# Substitutions in a minibinder against a bacterial cytochrome c domain-containing protein

The target is a bacterial cytochrome c domain-containing protein, possibly just one domain of it: MIHTARLMTAAIAASTVLVTGCSVNSSVQTYTPGLAVQMKDMQYWTHKLALSIEAGNLELIDFYHHELEEAVEDLIDSVESYDGFPIAELTESMLEPALETLEDRLDEENLQGMRTAFAGVVQSCNSCHQVTEHGFIRIGDGFGNNPFNQIFTR

The starting minibinder has 64 residues: MSEVEKLKENFDKMLEKAAFSENPEKFAEIVRRAFQLMLQGMGLKVEVFIEIEDGKPRFKYEPL

Modelled complex:
Amino acid sequence: MIHTARLMTAAIAASTVLVTGCSVNSSVQTYTPGLAVQMKDMQYWTHKLALSIEAGNLELIDFYHHELEEAVEDLIDSVESYDGFPIAELTESMLEPALETLEDRLDEENLQGMRTAFAGVVQSCNSCHQVTEHGFIRIGDGFGNNPFNQIFTR
Amino acid sequence: MSEVEKLKENFDKMLEKAAFSENPEKFAEIVRRAFQLMLQGMGLKVEVFIEIEDGKPRFKYEPL
Repeated sequence: MIHTARLMTAAIAASTVLVTGCSVNSSVQTYTPGLAVQMKDMQYWTHKLALSIEAGNLELIDFYHHELEEAVEDLIDSVESYDGFPIAELTESMLEPALETLEDRLDEENLQGMRTAFAGVVQSCNSCHQVTEHGFIRIGDGFGNNPFNQIFTR
Repeated sequence: MSEVEKLKENFDKMLEKAAFSENPEKFAEIVRRAFQLMLQGMGLKVEVFIEIEDGKPRFKYEPL
């Protein structure tokens, strides 16, 4: 009890100041995750979500939908534009509503509806890639014998 | 409301924002192409274009 009340107050104040200073100096000026890293994270969650829907595992579908939704929100909040393309607006208007539709089917426990809604999620990814000069990157649904959720053929 | 009508509402809202962008014509064309691609992915064979309706830009689409 002696160490927690007094040491915590002094350590918290000093640690807060140091962490705040370091965080501002490091995260703002030196390193910011690129758009490619955020797309990699979103693709990973999208693939896990596909596999969970294919398995009919409602608990995993809910978990990976949430992870993907958070990654999408992070993208919207952090990438207003890229090469003059309105990334946040496109994502908010195309991908976020597709995820909301999937969530509605999940709340209904409608597995076939989830497969249909998930196709809309994939379509949103690819439509955005096409209009931002990245149409050569094609996300696949990841079902069946596709070991990646990407299409490498023309 | 149908999925197509909901999608159109979202895209019309995005189209309204084009006027406040750095390049309204480029922004509007990007959004128009995106809307057309989304509708085509839903199986609709349509052309998307912009018309002024009640003083506001709106997307319209017609069969090819």

The site is mostly helical. At the start, binder helix 1 lies against target E89, L90, S93 and M94. Helix 2 covers a hydrophobic patch made of target F85, P86, L90, M94 and V131, and extends to the polar Q123, S124, S127 and Q130.

All structures and binding effects here are computed, not measured. Each candidate adds one substitution to the current lead, meaning the best design so far, and is compared with it.

## L37N

L37, on binder helix 2, rests against target S127 and Q130 and makes a backbone hydrogen bond to Q123. The predicted verdict on L37N is detrimental. No reliable pose emerges for this candidate, so the loss of leucine's nonpolar surface is only a possible explanation. L37 stays.

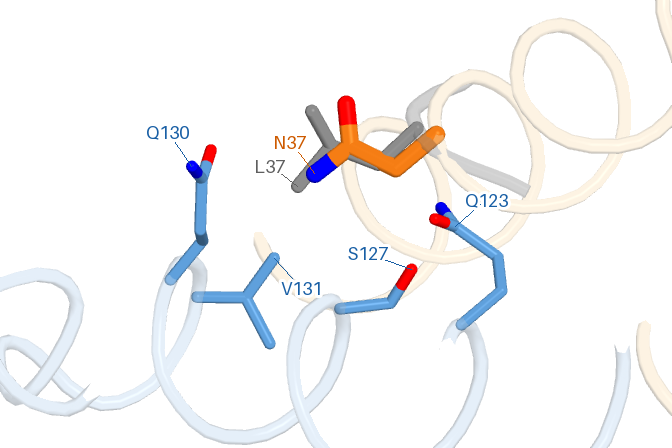
L37N near target Q123, S127, Q130 and V131, with the old side chain gray, the new one orange and target residues blue. The close-ups each come from a single predicted structure, whose polar contacts are dashed; the discussion ignores those that don't recur across predictions.

## M14Q

On binder helix 1, M14 touches target E89, L90 and S93. The modelled consequence of M14Q is stronger binding, and it becomes the current lead.

In a shifted pose, Q14 still touches E89 and hydrogen-bonds to target E92. Binder K17 moves its salt bridge from E89 to E92, N10 meets target P97, and M38 gains a backbone hydrogen bond to target Q123. A hydrogen-bond donor probably suits this acidic stretch better than methionine does.

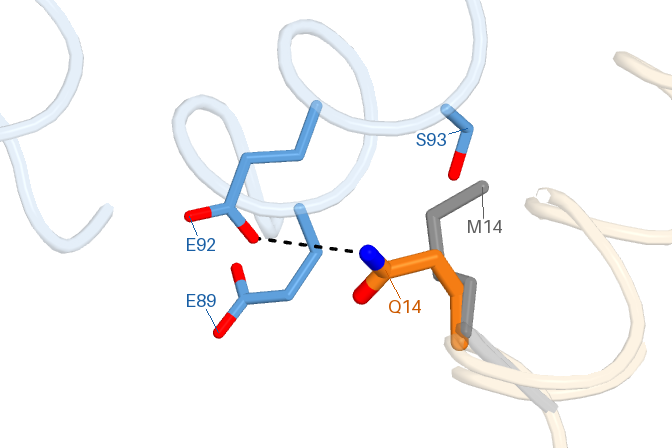
M14Q beside target E89, E92 and S93, with the old binder laid onto the new pose.

## K6R

Binder K6, in helix 1, has no consistent contact with the target. Relative to the current lead, K6R seems to leave predicted complex formation about the same. The pose shifts, R6 only grazes target T101, and binder M38 loses its backbone bond to Q123. Arginine apparently finds little to hold, and K6 stays.

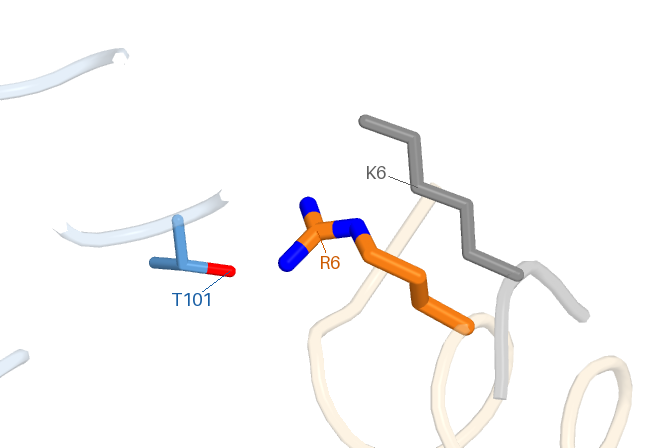
K6R with target T101.

## V31F

V31, on binder helix 2, just brushes target L90. The V31F variant is computed to be strongly beneficial and is carried forward alongside M14Q.

F31 lies against target P86, E89 and L90. The pose adjusts, parting binder N10 from target S93 and binder I30 from P86. The ring likely fills space that valine left empty, burying enough surface to outweigh those losses.

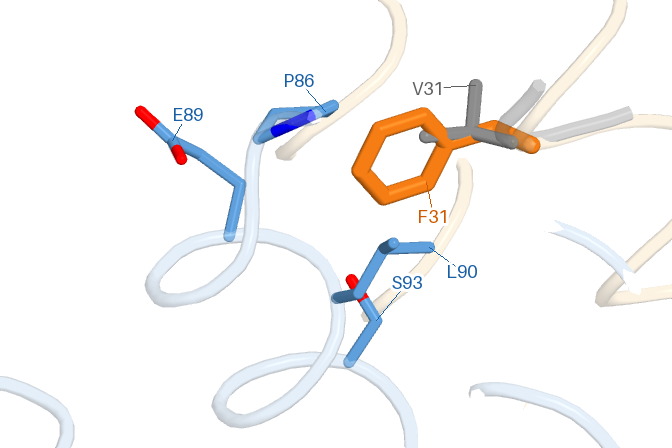
V31F with target P86, E89, L90 and S93.

## A34L

Binder A34, in helix 2, sits against target M94 and V131. The expected result of A34L is much weaker binding, so alanine stays. L34 adds target S127, but binder M38 loses that same contact and F31 loses target P86. The larger side chain probably crowds an already snug spot.

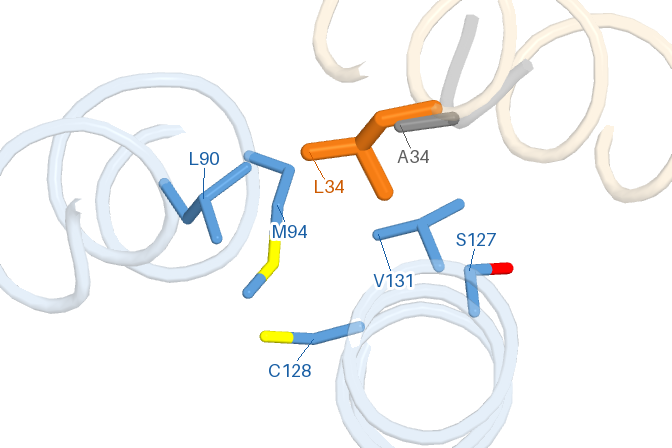
A34L among target L90, M94, S127, C128 and V131.

## Q14L

Binder Q14 touches target E89 and hydrogen-bonds to E92. Against the current lead, Q14L appears to disfavor the modelled complex. Leucine contacts E89 and S93 but cannot make the hydrogen bond, and binder K17's salt bridge to E92 goes too. Like methionine, it seems too nonpolar for this position, so Q14 is kept.

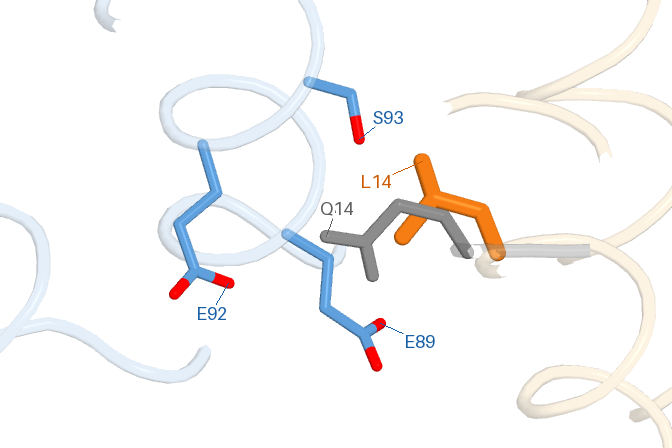
Q14L beside target E89, E92 and S93.

## F11H

F11, on binder helix 1, covers target S93 and M94. The prediction for F11H is strongly detrimental. H11 retains S93 but loses M94, suggesting that a smaller, more polar ring is a poor partner for the methionine. F11 remains.

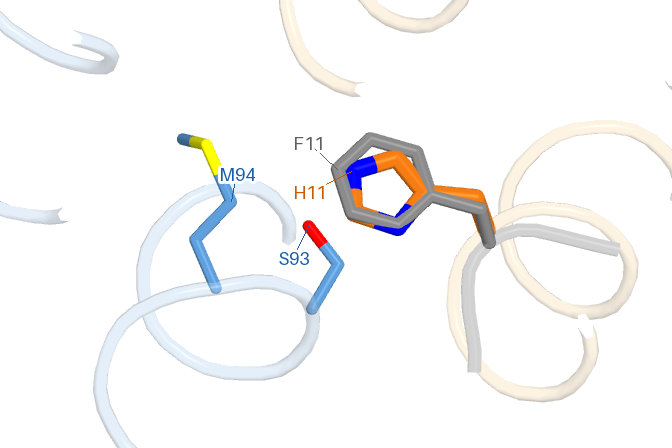
F11H with target S93 and M94.

## L37E

Binder L37 still has its contacts with target S127 and Q130 and its backbone bond to Q123. L37E results in weaker predicted binding and is dropped. Glutamate keeps both contacts, but the bond disappears. It may seat the backbone differently, and partly burying a charge could add a cost.

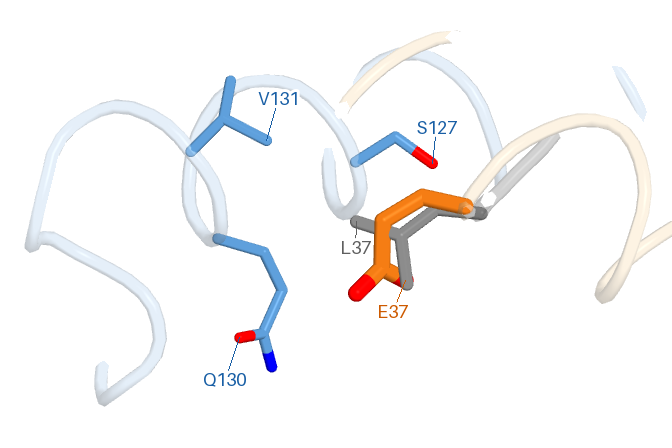
L37E near target S127, Q130 and V131.

## L7H

L7, on binder helix 1, makes only glancing contact with target S93. Compared with the current lead, L7H is predicted to disfavor association, so L7 stays.

H7 merely skims target P97. Binder Q14 gains a hydrogen bond to the E89 backbone, but K17 loses its E92 salt bridge and M38 no longer packs against target Q123 and S124. The cost may arise from these distant changes.

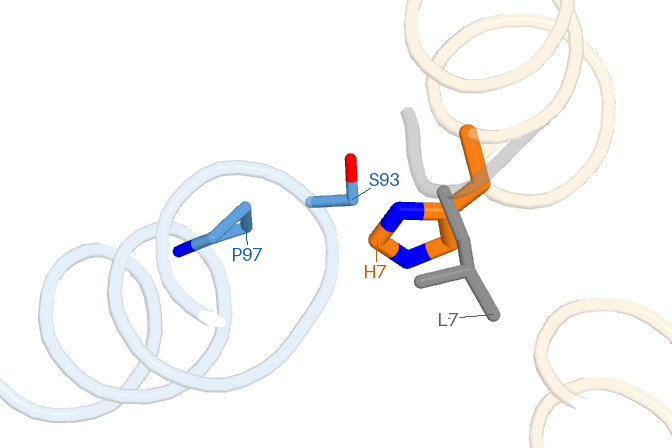
L7H with target S93 and P97.

## F11L

This candidate replaces the ring of binder F11, which lies on target S93 and M94, with an aliphatic side chain. The computed verdict is detrimental. L11 hardly reaches S93 and misses M94, while binder K17 loses its bridge to target E92. Hydrophobicity without the ring's reach appears insufficient, and F11 is retained.

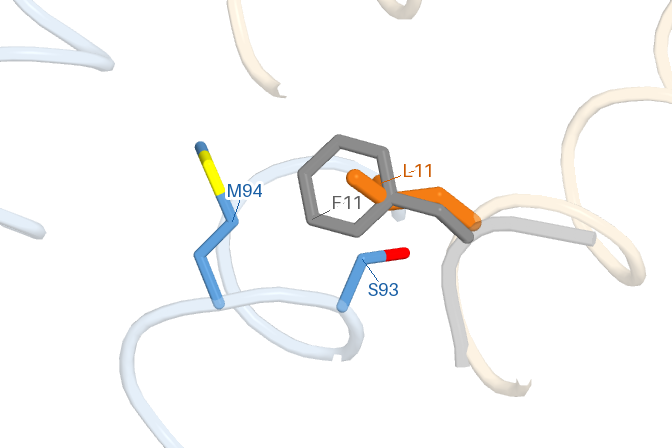
F11L beside target S93 and M94.

## L37I

Here binder L37, with its S127 and Q130 contacts and backbone bond to target Q123, is exchanged for its isomer. The modelled effect is weakened binding. I37 keeps the contacts but lacks the bond, and binder I30 loses target V131. Since asparagine, glutamate and isoleucine all fall short, leucine's particular shape probably matters, and it stays.

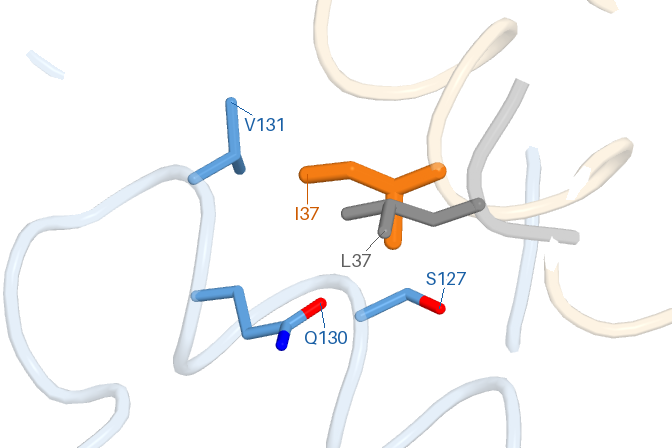
L37I near target S127, Q130 and V131.

## A34Y

A34Y puts an aromatic ring where the binder's methyl group meets target M94 and V131. Relative to the current lead, it is expected to strongly disfavor complex formation and is not kept.

Y34 adds contacts with target L90, S127 and C128 and hydrogen-bonds to both the backbone and side chain of S124. Binder L7 reaches M94 and K26 bonds to the target G84 backbone, while M38 loses S127. These gains do not explain the outcome. As with leucine, fitting in the bulk may strain the interface.

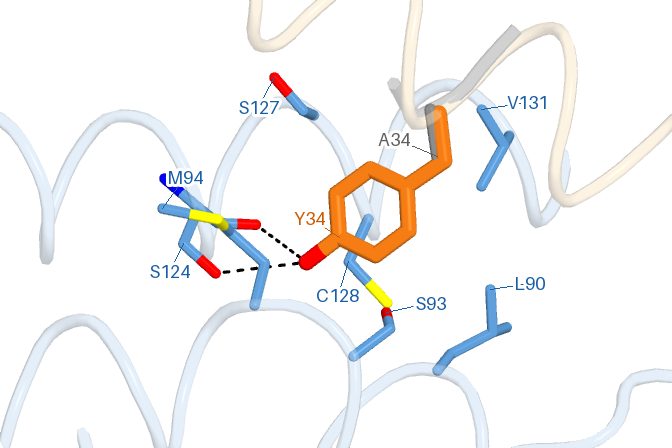
A34Y among target L90, M94, S124, S127, C128 and V131.

## E3L

E3, near the start of binder helix 1, hydrogen-bonds to target T101. The predicted consequence of E3L is strengthened binding, and it joins M14Q/V31F in the current lead.

L3 nestles against target P97, A98 and T101. Binder K6 and L7 both settle onto P97, and K6 gains a salt bridge to target E100, although K17 loses its bridge to E92. Covering the nonpolar proline and alanine is plausibly worth more than the original hydrogen bond.

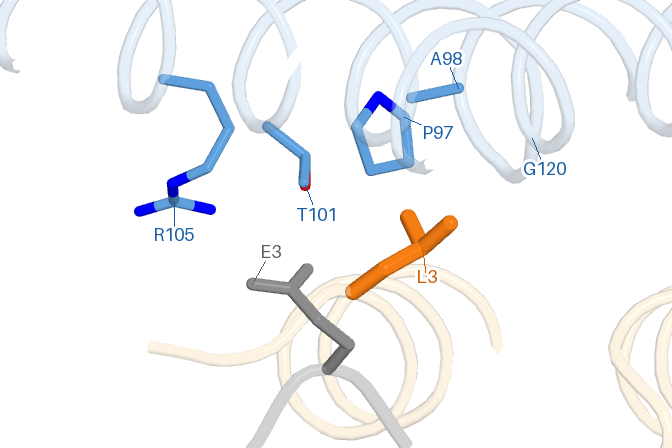
E3L with target P97, A98, T101, R105 and G120.

## F11Y

F11Y adds a hydroxyl to the binder ring that contacts target S93 and M94. In the calculations, this variant is strongly detrimental. Y11 keeps both contacts, while binder K6 loses target P97 and F31 loses S93. That hardly accounts for so large a drop, though burying an unpaired hydroxyl might. Phenylalanine stays, apparently offering both reach and a nonpolar surface.

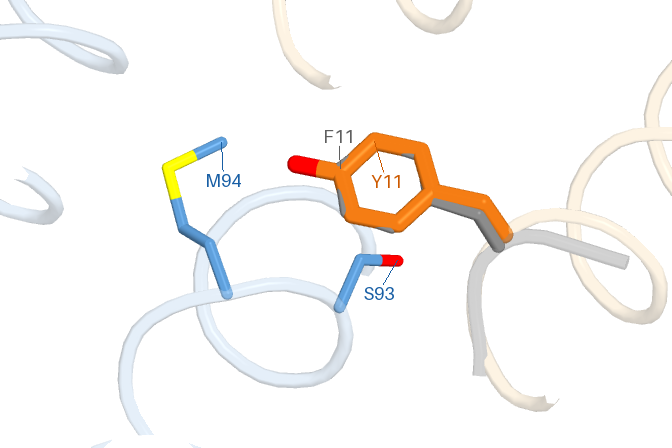
F11Y with target S93 and M94.

## Q14R

Binder Q14 contacts target E89 and donates a hydrogen bond to E92. With Q14R, modelled binding is essentially preserved.

R14 keeps E89, forms a salt bridge with E92 and hydrogen-bonds to S93. Binder K17 gains a bridge to E89, while N10 loses its bond to the E92 backbone. Either polar side chain seems able to satisfy E92, and the current lead keeps Q14.

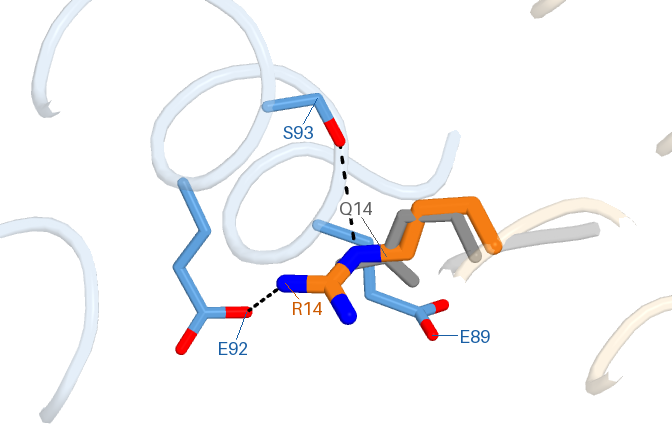
Q14R beside target E89, E92 and S93.

## K6M

Binder K6 now lies along target P97 and E100, with salt bridges to E100 and D104. Against the current lead, K6M seems to leave computed complex formation largely unaffected, and it is not adopted.

M6 retains only P97. Binder Q14 switches its hydrogen bond from target E92 to S93, L7 loses P97, and F31 loses S93. The lysine's salt bridges may contribute little overall, as is common where water competes for charged groups.

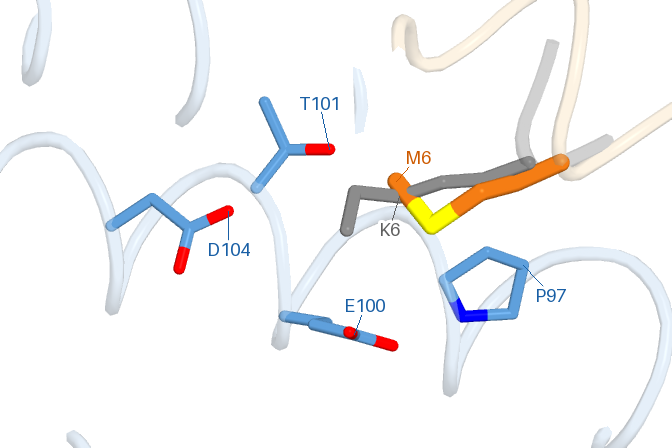
K6M with target P97, E100, T101 and D104.

## The resulting design and what the target wants

The best design is E3L/M14Q/V31F, predicted to bind far better than the start, with a confidently modelled interface: MSLVEKLKENFDKQLEKAAFSENPEKFAEIFRRAFQLMLQGMGLKVEVFIEIEDGKPRFKYEPL

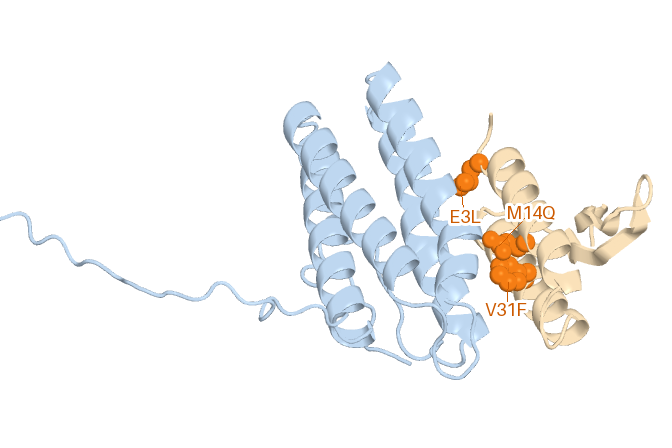
The final complex, with the target pale blue, the binder pale orange and the E3L/M14Q/V31F side chains as orange spheres.

The predictions favor a closely fitted hydrophobic center: binder F11, A34 and M38 around target M94, and F27, I30 and a large ring at 31 over the surface from target F85 to L90. Of these, positions 27, 30 and 38 are supported by contacts alone. On the flanks, the predictions favor leucine at 3 against target P97 and A98, leucine at 37 against S127 and Q130, and a polar donor such as glutamine or arginine at 14 facing E92. Position 6 tolerates both substitutions tried.

They argue against bulky residues at binder position 34, smaller or more polar replacements for F11, nonpolar side chains at 14, histidine at 7, and even the conservative isoleucine at 37. Added bulk appears to help where there is a gap to fill, but extra contacts alone do not assure better predicted binding.